The target is a protein of the peptidase inhibitor family I36.

Target sequence: MTRSPAVRRLTGVALAATAVTGLTLTTAGPASAATNKNGNVESGEFGLYYNSNYAGCVFDLLNSDGNFSGDYFRSSTSSQTCPGQGQSTDNNTASYWNRDVTAWEVYTKAGRAGIEGYLPLGYYGNASVTFKNEISSAYYF

Starting nanobody, numbered sequentially along the chain: QVQLQESGGGLVQPGGSLRLSCAASGSSFSSLTFGWYRQPPGKQREWVATINSDGETTYADSVKGRFAISRDNAKNTVYLQMNDLKPEDTAVYYCNAADEFLHSWGQGTQVTVSS

Here is the predicted structure of the unmutated complex.
């Protein structure tokens, strides 16, 4: 629903105002466009952090990801490192921030398999014992 | 497993304040994350604020500095203090309780900001 077009979603601040021109798929005002997997949780993304308490590198998802293997934590800037940088995101998440406008599901195995968890929009919390360092796929609604 | 009831909505003039309450009944209040959400007229529900089980809070940019979410685990109640209210804050406000396995919503309380 809120996932069409990947980088043209505005935060709740200005999206409708910029769409009046009849071009509904433009980037929003400054800093509103989200970039998948860039190490920064932008508005419209689901963030999966390496450490508890929203610390360390973050694996930021604009789109569903059916297999976390092959993705790696990265810093949002080339000039600084973050804890967990370079490690696989698979089985390596300790906290969440759902900055998306939809709920997200997390799974302990790739391909929407294993144990399912559900995180409403705005969710901000540490992974429970079932999910801490166990997540291998995630999907938005 | 958790039932939520919001209260404290009403009509207020721009610049005014309201305090919303969300009473929770059922199990496990202290381990849940709570949120306030709102649905403006003719629009989709949007996130306002979240308070996790450790009491840490985060806010939507549009309410930061004006709204404060809090929780009282002894009273099983979550609050939203809304200050400096603006017409765009007019909405039905919903409380949400969640963890990875549980998610529950209240019925909502109407907040109207109008001169």

All the structures and binding outcomes here come from computational prediction, and none has been measured.

Does the T33P / D99E variant, written T33->P / D99->E, retain less affinity for the target than the starting nanobody? Prediction: yes, far less. In the parent sequence, T33 in CDR1 rests against the target's Y123, while D99 in CDR3 only grazes target Y118 and Y123. The variant cannot be placed reliably on the target. Proline removes a backbone NH and could distort the start of a strand, but either mutation may be responsible. Neither is kept.

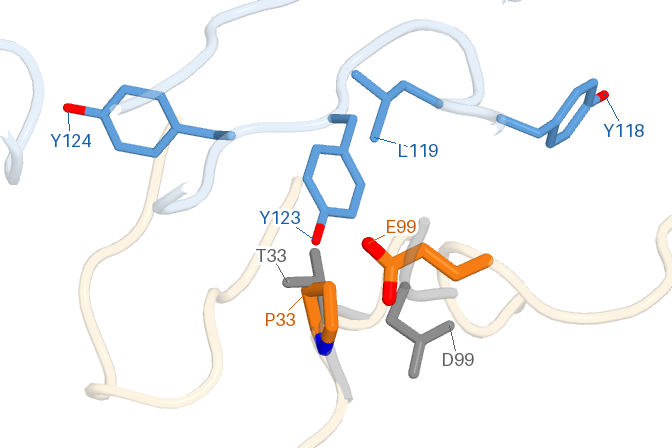
T33->P / D99->E near target Y118, Y123 and Y124, with old side chains gray, new ones orange and target residues blue. The close-ups each come from a single predicted structure, whose polar contacts are dashed; some don't hold up in repeat predictions, and the text doesn't count them.

Would E100->D / F101->S, both in CDR3, be a gain or a loss for binding? Prediction: a gain. The binder's E100 hydrogen-bonds to target Y96 and S128, including the S128 backbone, lies against Y96 and F131, and pairs backbone to backbone with Y118. The shorter D100 keeps all of this and also packs against S128. At binder position 101, phenylalanine's contacts with target I115, T130 and F131 give way to a serine hydrogen bond with S128.

A small polar residue may suit this spot beside a target loop, though this trial alone cannot divide the credit. Both mutations enter the parent sequence.

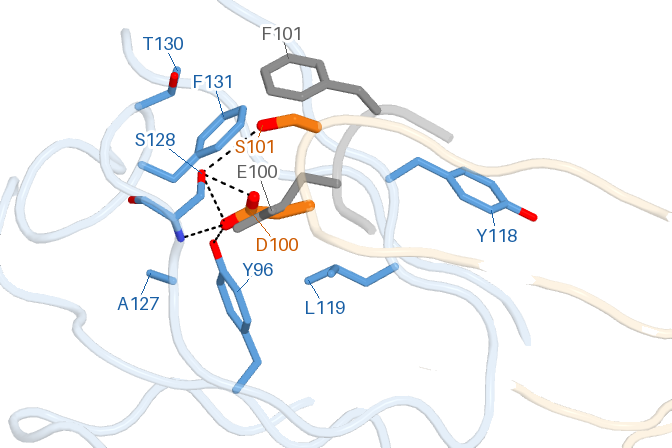
E100->D / F101->S beside target Y96, Y118, S128, T130 and F131.

Can you tell me what T58->I does to affinity? Prediction: it raises it. T58 in CDR2 touches only the target's Y124, whereas isoleucine reaches both Y124 and W97. A longer nonpolar side chain plausibly covers these two aromatic rings better, outweighing a few neighboring CDR2 contacts with target G122 and Y124 that drop away. I58 is carried forward.

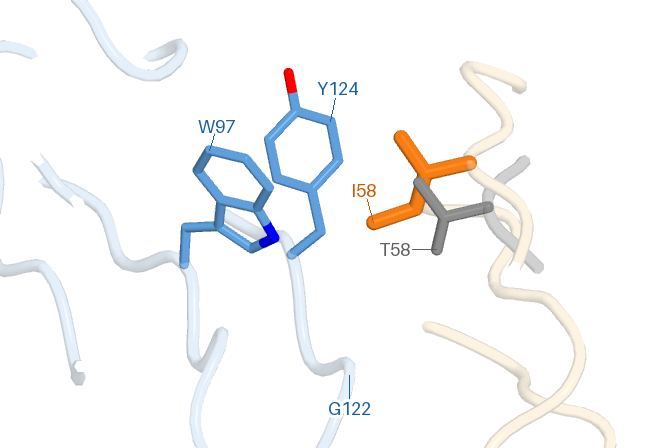
T58->I with target W97, G122 and Y124.

Is binding gained or reduced with T33->F? Prediction: reduced, and sharply. Where threonine meets only target Y123, phenylalanine meets P120, G122 and Y123, and the nanobody shifts on the target. The ring probably cannot fit without displacing the rest of the interface, so touching more residues brings no benefit. T33 stays.

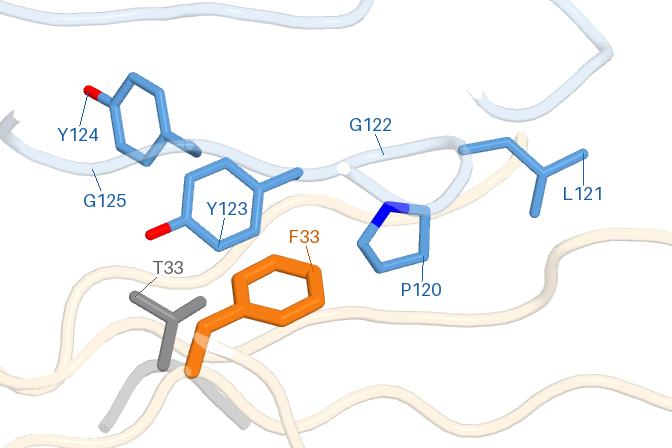
T33->F with target P120, G122 and Y123.

Does the I58->D / D100->Y variant still hold onto the target as well as the parent sequence? Prediction: no, it holds on much less well. No dependable binding arrangement emerges. One mutation puts a charge where isoleucine covers target W97 and Y124. The other puts a bulky ring where aspartate hydrogen-bonds to target Y96 and S128. Either could be costly, and both are discarded.

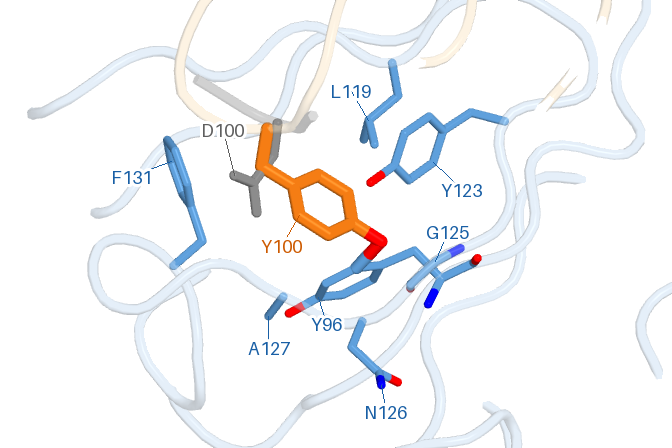
D100->Y with target Y96, L119, A127 and F131.

Does the S101->L variant retain less affinity than the parent sequence? Prediction: yes, a great deal less. In the current parent, S101 only brushes target S128, T130 and F131, yet with leucine the complex becomes too uncertain to read. Bulk alone is a poor explanation, since the starting nanobody docks with phenylalanine here. The contacts leave the cause open, and serine remains.

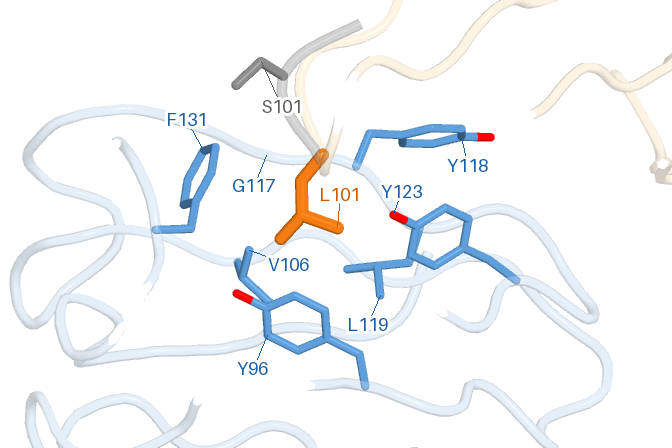
S101->L with target Y96, Y118, L119 and F131.

Would T33->N / T50->I be a gain or a loss for binding? Prediction: a large loss. N33 still lies against target Y123, as threonine does. In CDR2, however, T50 hydrogen-bonds to the backbone of target G122, and isoleucine, having no hydroxyl, finds no stable contact. The missing bond is a likely contributor, although the mutation at 33 may matter as well. Both threonines stay.

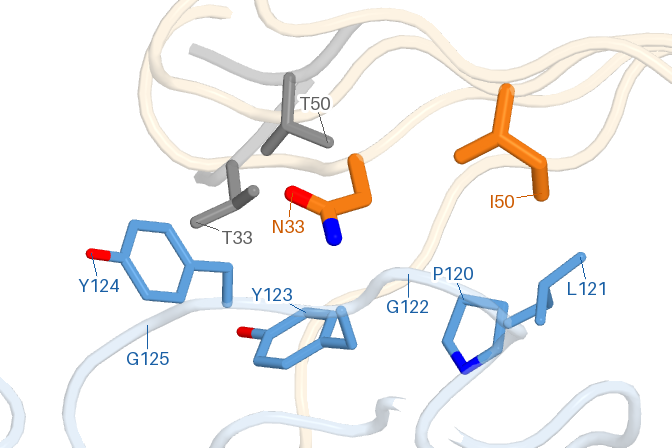
T33->N / T50->I along target L121, G122, Y123 and Y124.

What does A98->V do to affinity? Prediction: it lowers it greatly. A98 in CDR3 sits against target P120 and Y123, and valine touches the same pair, while the binder's N52 and E56 pick up contact with target Y124. Those contacts do not explain the drop. One possibility is that the space against the two rings fits a methyl group but not a branched side chain. The parent sequence keeps alanine.

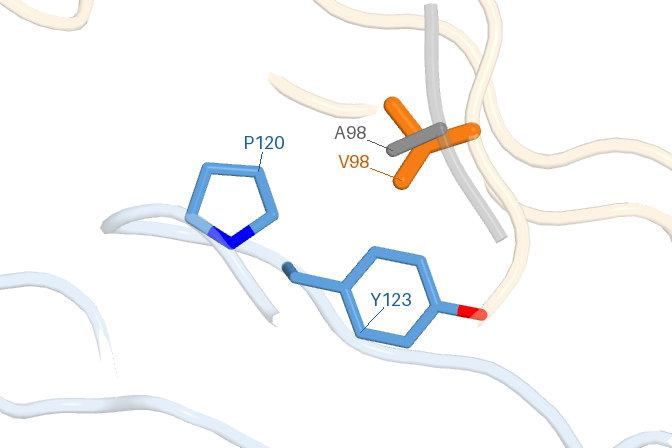
A98->V against target P120 and Y123.

Is binding gained or reduced with H103->F? Prediction: reduced. Histidine and phenylalanine at this CDR3 position both lie against target Y118, so the contacts show no clear cause. The smaller, more polar histidine ring may simply suit the surroundings better, and it is retained.

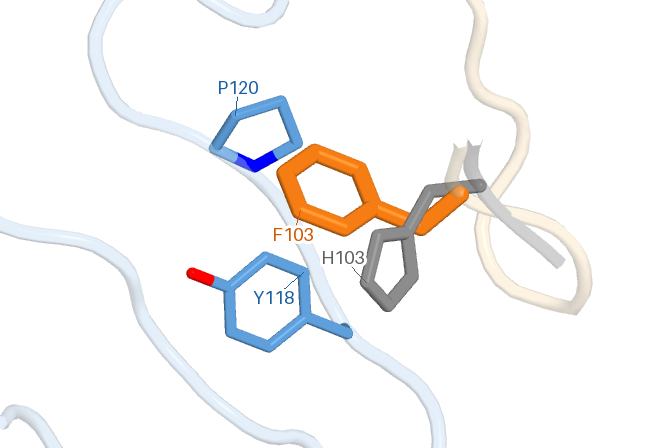
H103->F with target Y118 and P120.

Does the D100->E variant still hold onto the target as well as before? Prediction: yes, about as well. Glutamate preserves the hydrogen bonds to target Y96 and S128 and the backbone pairing with Y118, giving up only a contact with L119. The site appears to accept a carboxylate at either length. This also suggests that F101->S supplied the gain in the second trial, though the comparison is now made with I58 present. With no advantage to switching, D100 stays.

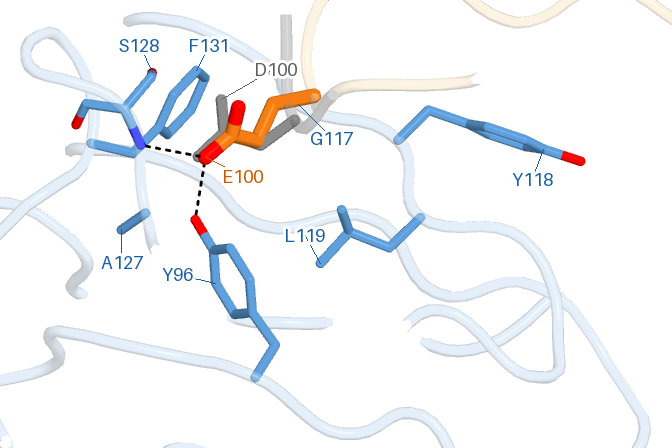
D100->E among target Y96, Y118, L119, S128 and F131.

Does the T33->S variant retain less affinity than the parent sequence? Prediction: yes, much less. Serine keeps the hydroxyl and still touches target Y123, so the size of the loss is not evident from the contacts. Threonine's methyl group may fill space against the ring or hold the hydroxyl in position. Since the larger phenylalanine also fares badly, a close fit of shape seems to matter here. The mutation is dropped.

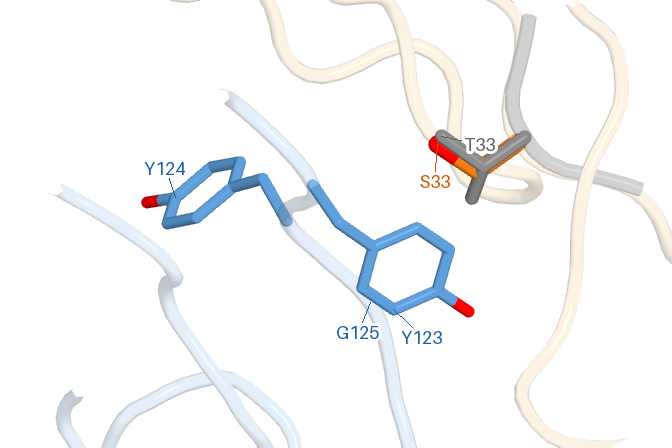
T33->S beside target Y123, Y124 and G125.

Would I58->V be a gain or a loss for binding? Prediction: a loss. Valine, one carbon shorter, still touches target Y124 but no longer reaches W97. Threonine, which is about the same size, also misses W97. Together they suggest that isoleucine's advantage lies in its reach, and that being nonpolar is not enough. I58 remains.

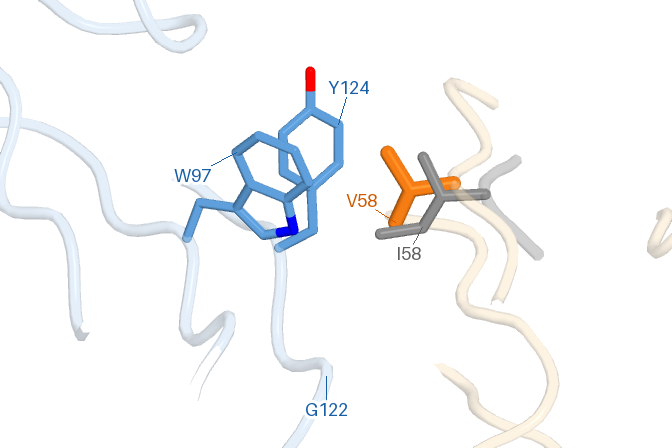
I58->V with target W97 and Y124.

Can you tell me what N52->Q does to affinity? Prediction: it lowers it substantially. N52 in CDR2 hydrogen-bonds to target Y54. The longer glutamine instead bonds to the backbone of target G122 and lies against Y123 and Y124, and the nanobody moves. The binder's D54 gains a hydrogen bond to target Y124, but framework Y37 loses both its backbone hydrogen bond and its packing with target L121, and framework W47 leaves target G122. The new contacts apparently cannot repay the loss of this framework grip, so the parent sequence is unchanged.

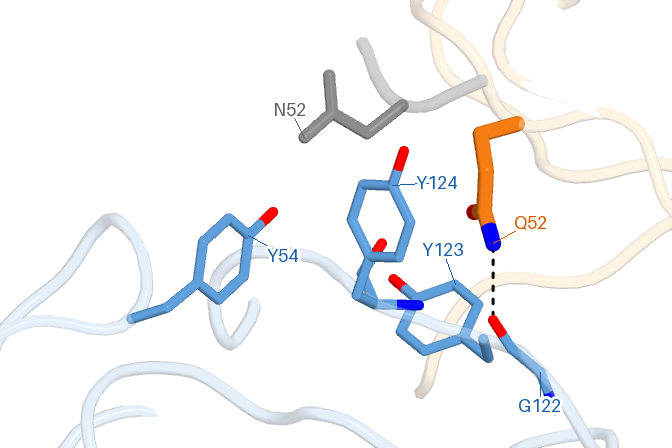
N52->Q with target Y54, G122, Y123 and Y124.

Is binding gained or reduced with T50->V / N96->R? Prediction: heavily reduced. Valine resembles threonine in shape but cannot make its hydrogen bond to the target's G122 backbone, and it touches L121 instead. At the base of CDR3, the binder's N96 scarcely meets target P120, whereas arginine hydrogen-bonds to and lies along Y118.

Meanwhile, binder Y37, W47 and I58 lose their packing with target L121, G122 and Y124, respectively. Either mutation could be unsettling these contacts, and neither is carried forward.

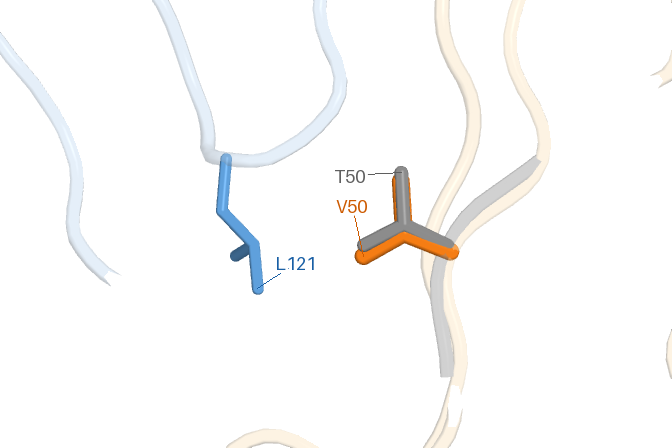
T50->V beside target L121.

Does the N52->D variant still hold onto the target as well as before? Prediction: yes, and even better. Aspartate keeps the hydrogen bond to target Y54 and adds packing against Y124, while the binder's T33 gains a hydrogen bond to the Y124 backbone. A carboxylate is a good acceptor for a tyrosine hydroxyl, and unlike glutamine, aspartate preserves asparagine's length. It may therefore strengthen the existing bond without disturbing the fit. D52 joins the parent sequence.

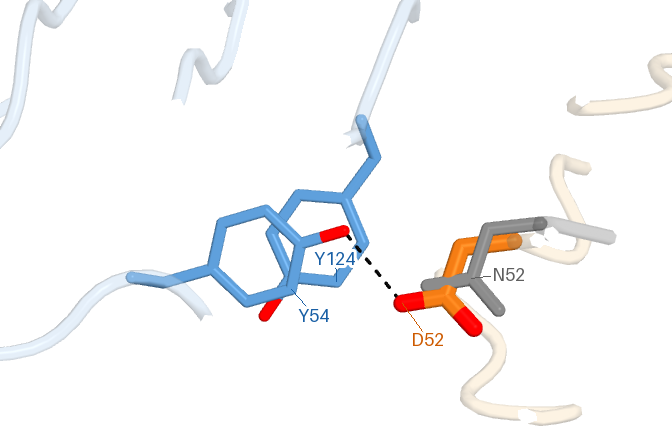
N52->D with target Y54 and Y124.

Does the T50->S / D100->T variant retain less affinity than this new parent sequence? Prediction: yes, far less. The nanobody has no convincing placement on the target. Serine could in principle keep T50's bond to the target's G122 backbone, though it lacks the methyl group. Threonine at 100 removes the carboxylate that faces target Y96 and S128. The two effects cannot be separated, and both mutations are set aside.

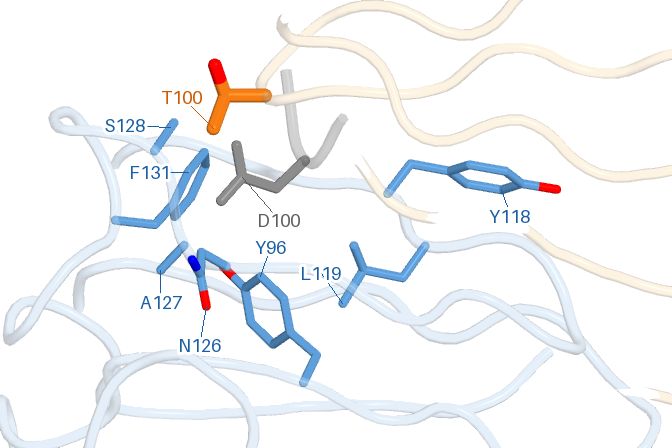
D100->T with target Y96, Y118, S128 and F131.

Would T33->F be a gain or a loss now that D52 is present? Prediction: a large loss. Phenylalanine spreads across target G122, Y123 and Y124, but gives up threonine's bond to the Y124 backbone and again shifts the nanobody. Binder D52 and S101 gain hydrogen bonds to target Y124 and S128, and binder D99 meets target Y123. However, framework Y37 lets go of target L121, and W47 of target G122. As with glutamine at 52, a larger side chain seems to pry the framework away. T33 is kept.

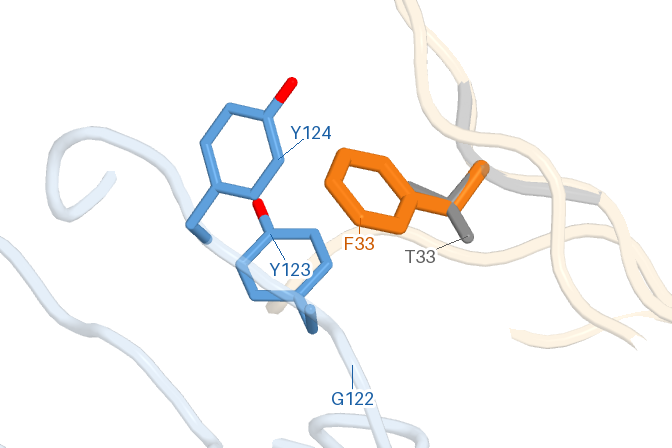
T33->F with target G122, Y123 and Y124.

What does D52->Y / A98->G do to affinity? Prediction: it lowers it severely. No reliable complex is obtained. Tyrosine replaces the short acid that bonds to target Y54, while glycine removes the methyl group resting on target P120 and Y123 and may loosen CDR3. Either could account for the result, and neither is adopted.

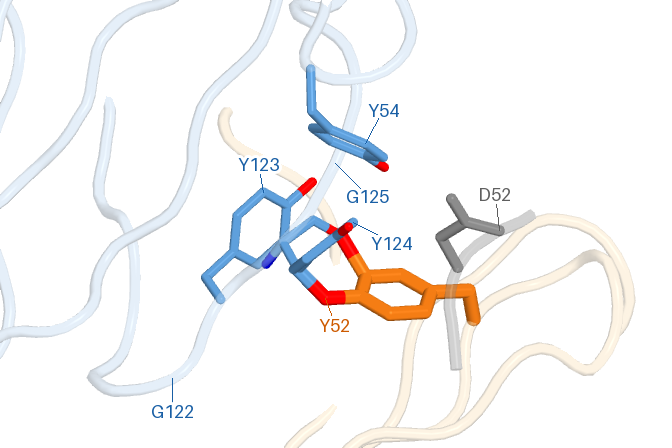
D52->Y with target Y54, G122, Y123 and Y124.

The best design overall carries N52->D / T58->I / E100->D / F101->S. It is predicted to bind far better than the starting nanobody, with a confidently modelled interface.

Final sequence: QVQLQESGGGLVQPGGSLRLSCAASGSSFSSLTFGWYRQPPGKQREWVATIDSDGETIYADSVKGRFAISRDNAKNTVYLQMNDLKPEDTAVYYCNAADDSLHSWGQGTQVTVSS

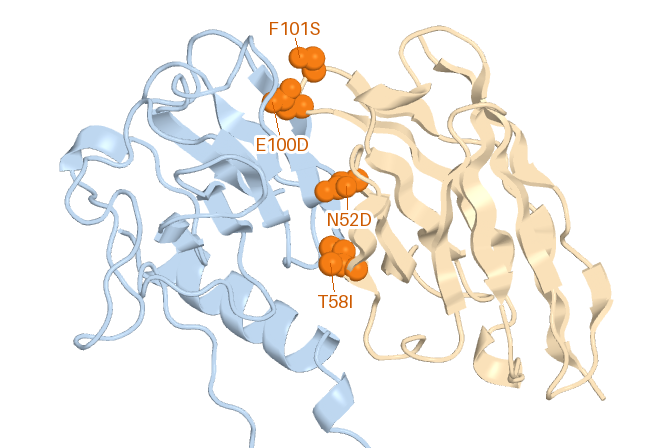
The whole final complex, with the target pale blue, the binder pale orange and the side chains that differ from the start as orange spheres.

So what does this target want from a binder? The predictions favor a close fit along the target's stretch from Y118 to Y124. Binder Y37 and W47 supply aromatic packing around target L121 and G122, and Y37, T50 and T33 hydrogen-bond to the backbone of target L121, G122 and Y124. Threonine is preferred at 33, alanine at 98 against target P120 and Y123, and histidine at 103 against target Y118. Threonine also looks safest at 50, although its replacements were only tried in pairs.

Around that center, the predictions favor a short acid at binder position 52 for target Y54, isoleucine at 58 to span target W97 and Y124, either acid at 100 for target Y96 and S128, and serine at 101. They disfavor enlarging 33, 52 or 98, trimming 33 or 58, and placing leucine at 101 or phenylalanine at 103. New contacts that come at the expense of the framework's hold on target L121 and G122 are consistently predicted to be a poor trade.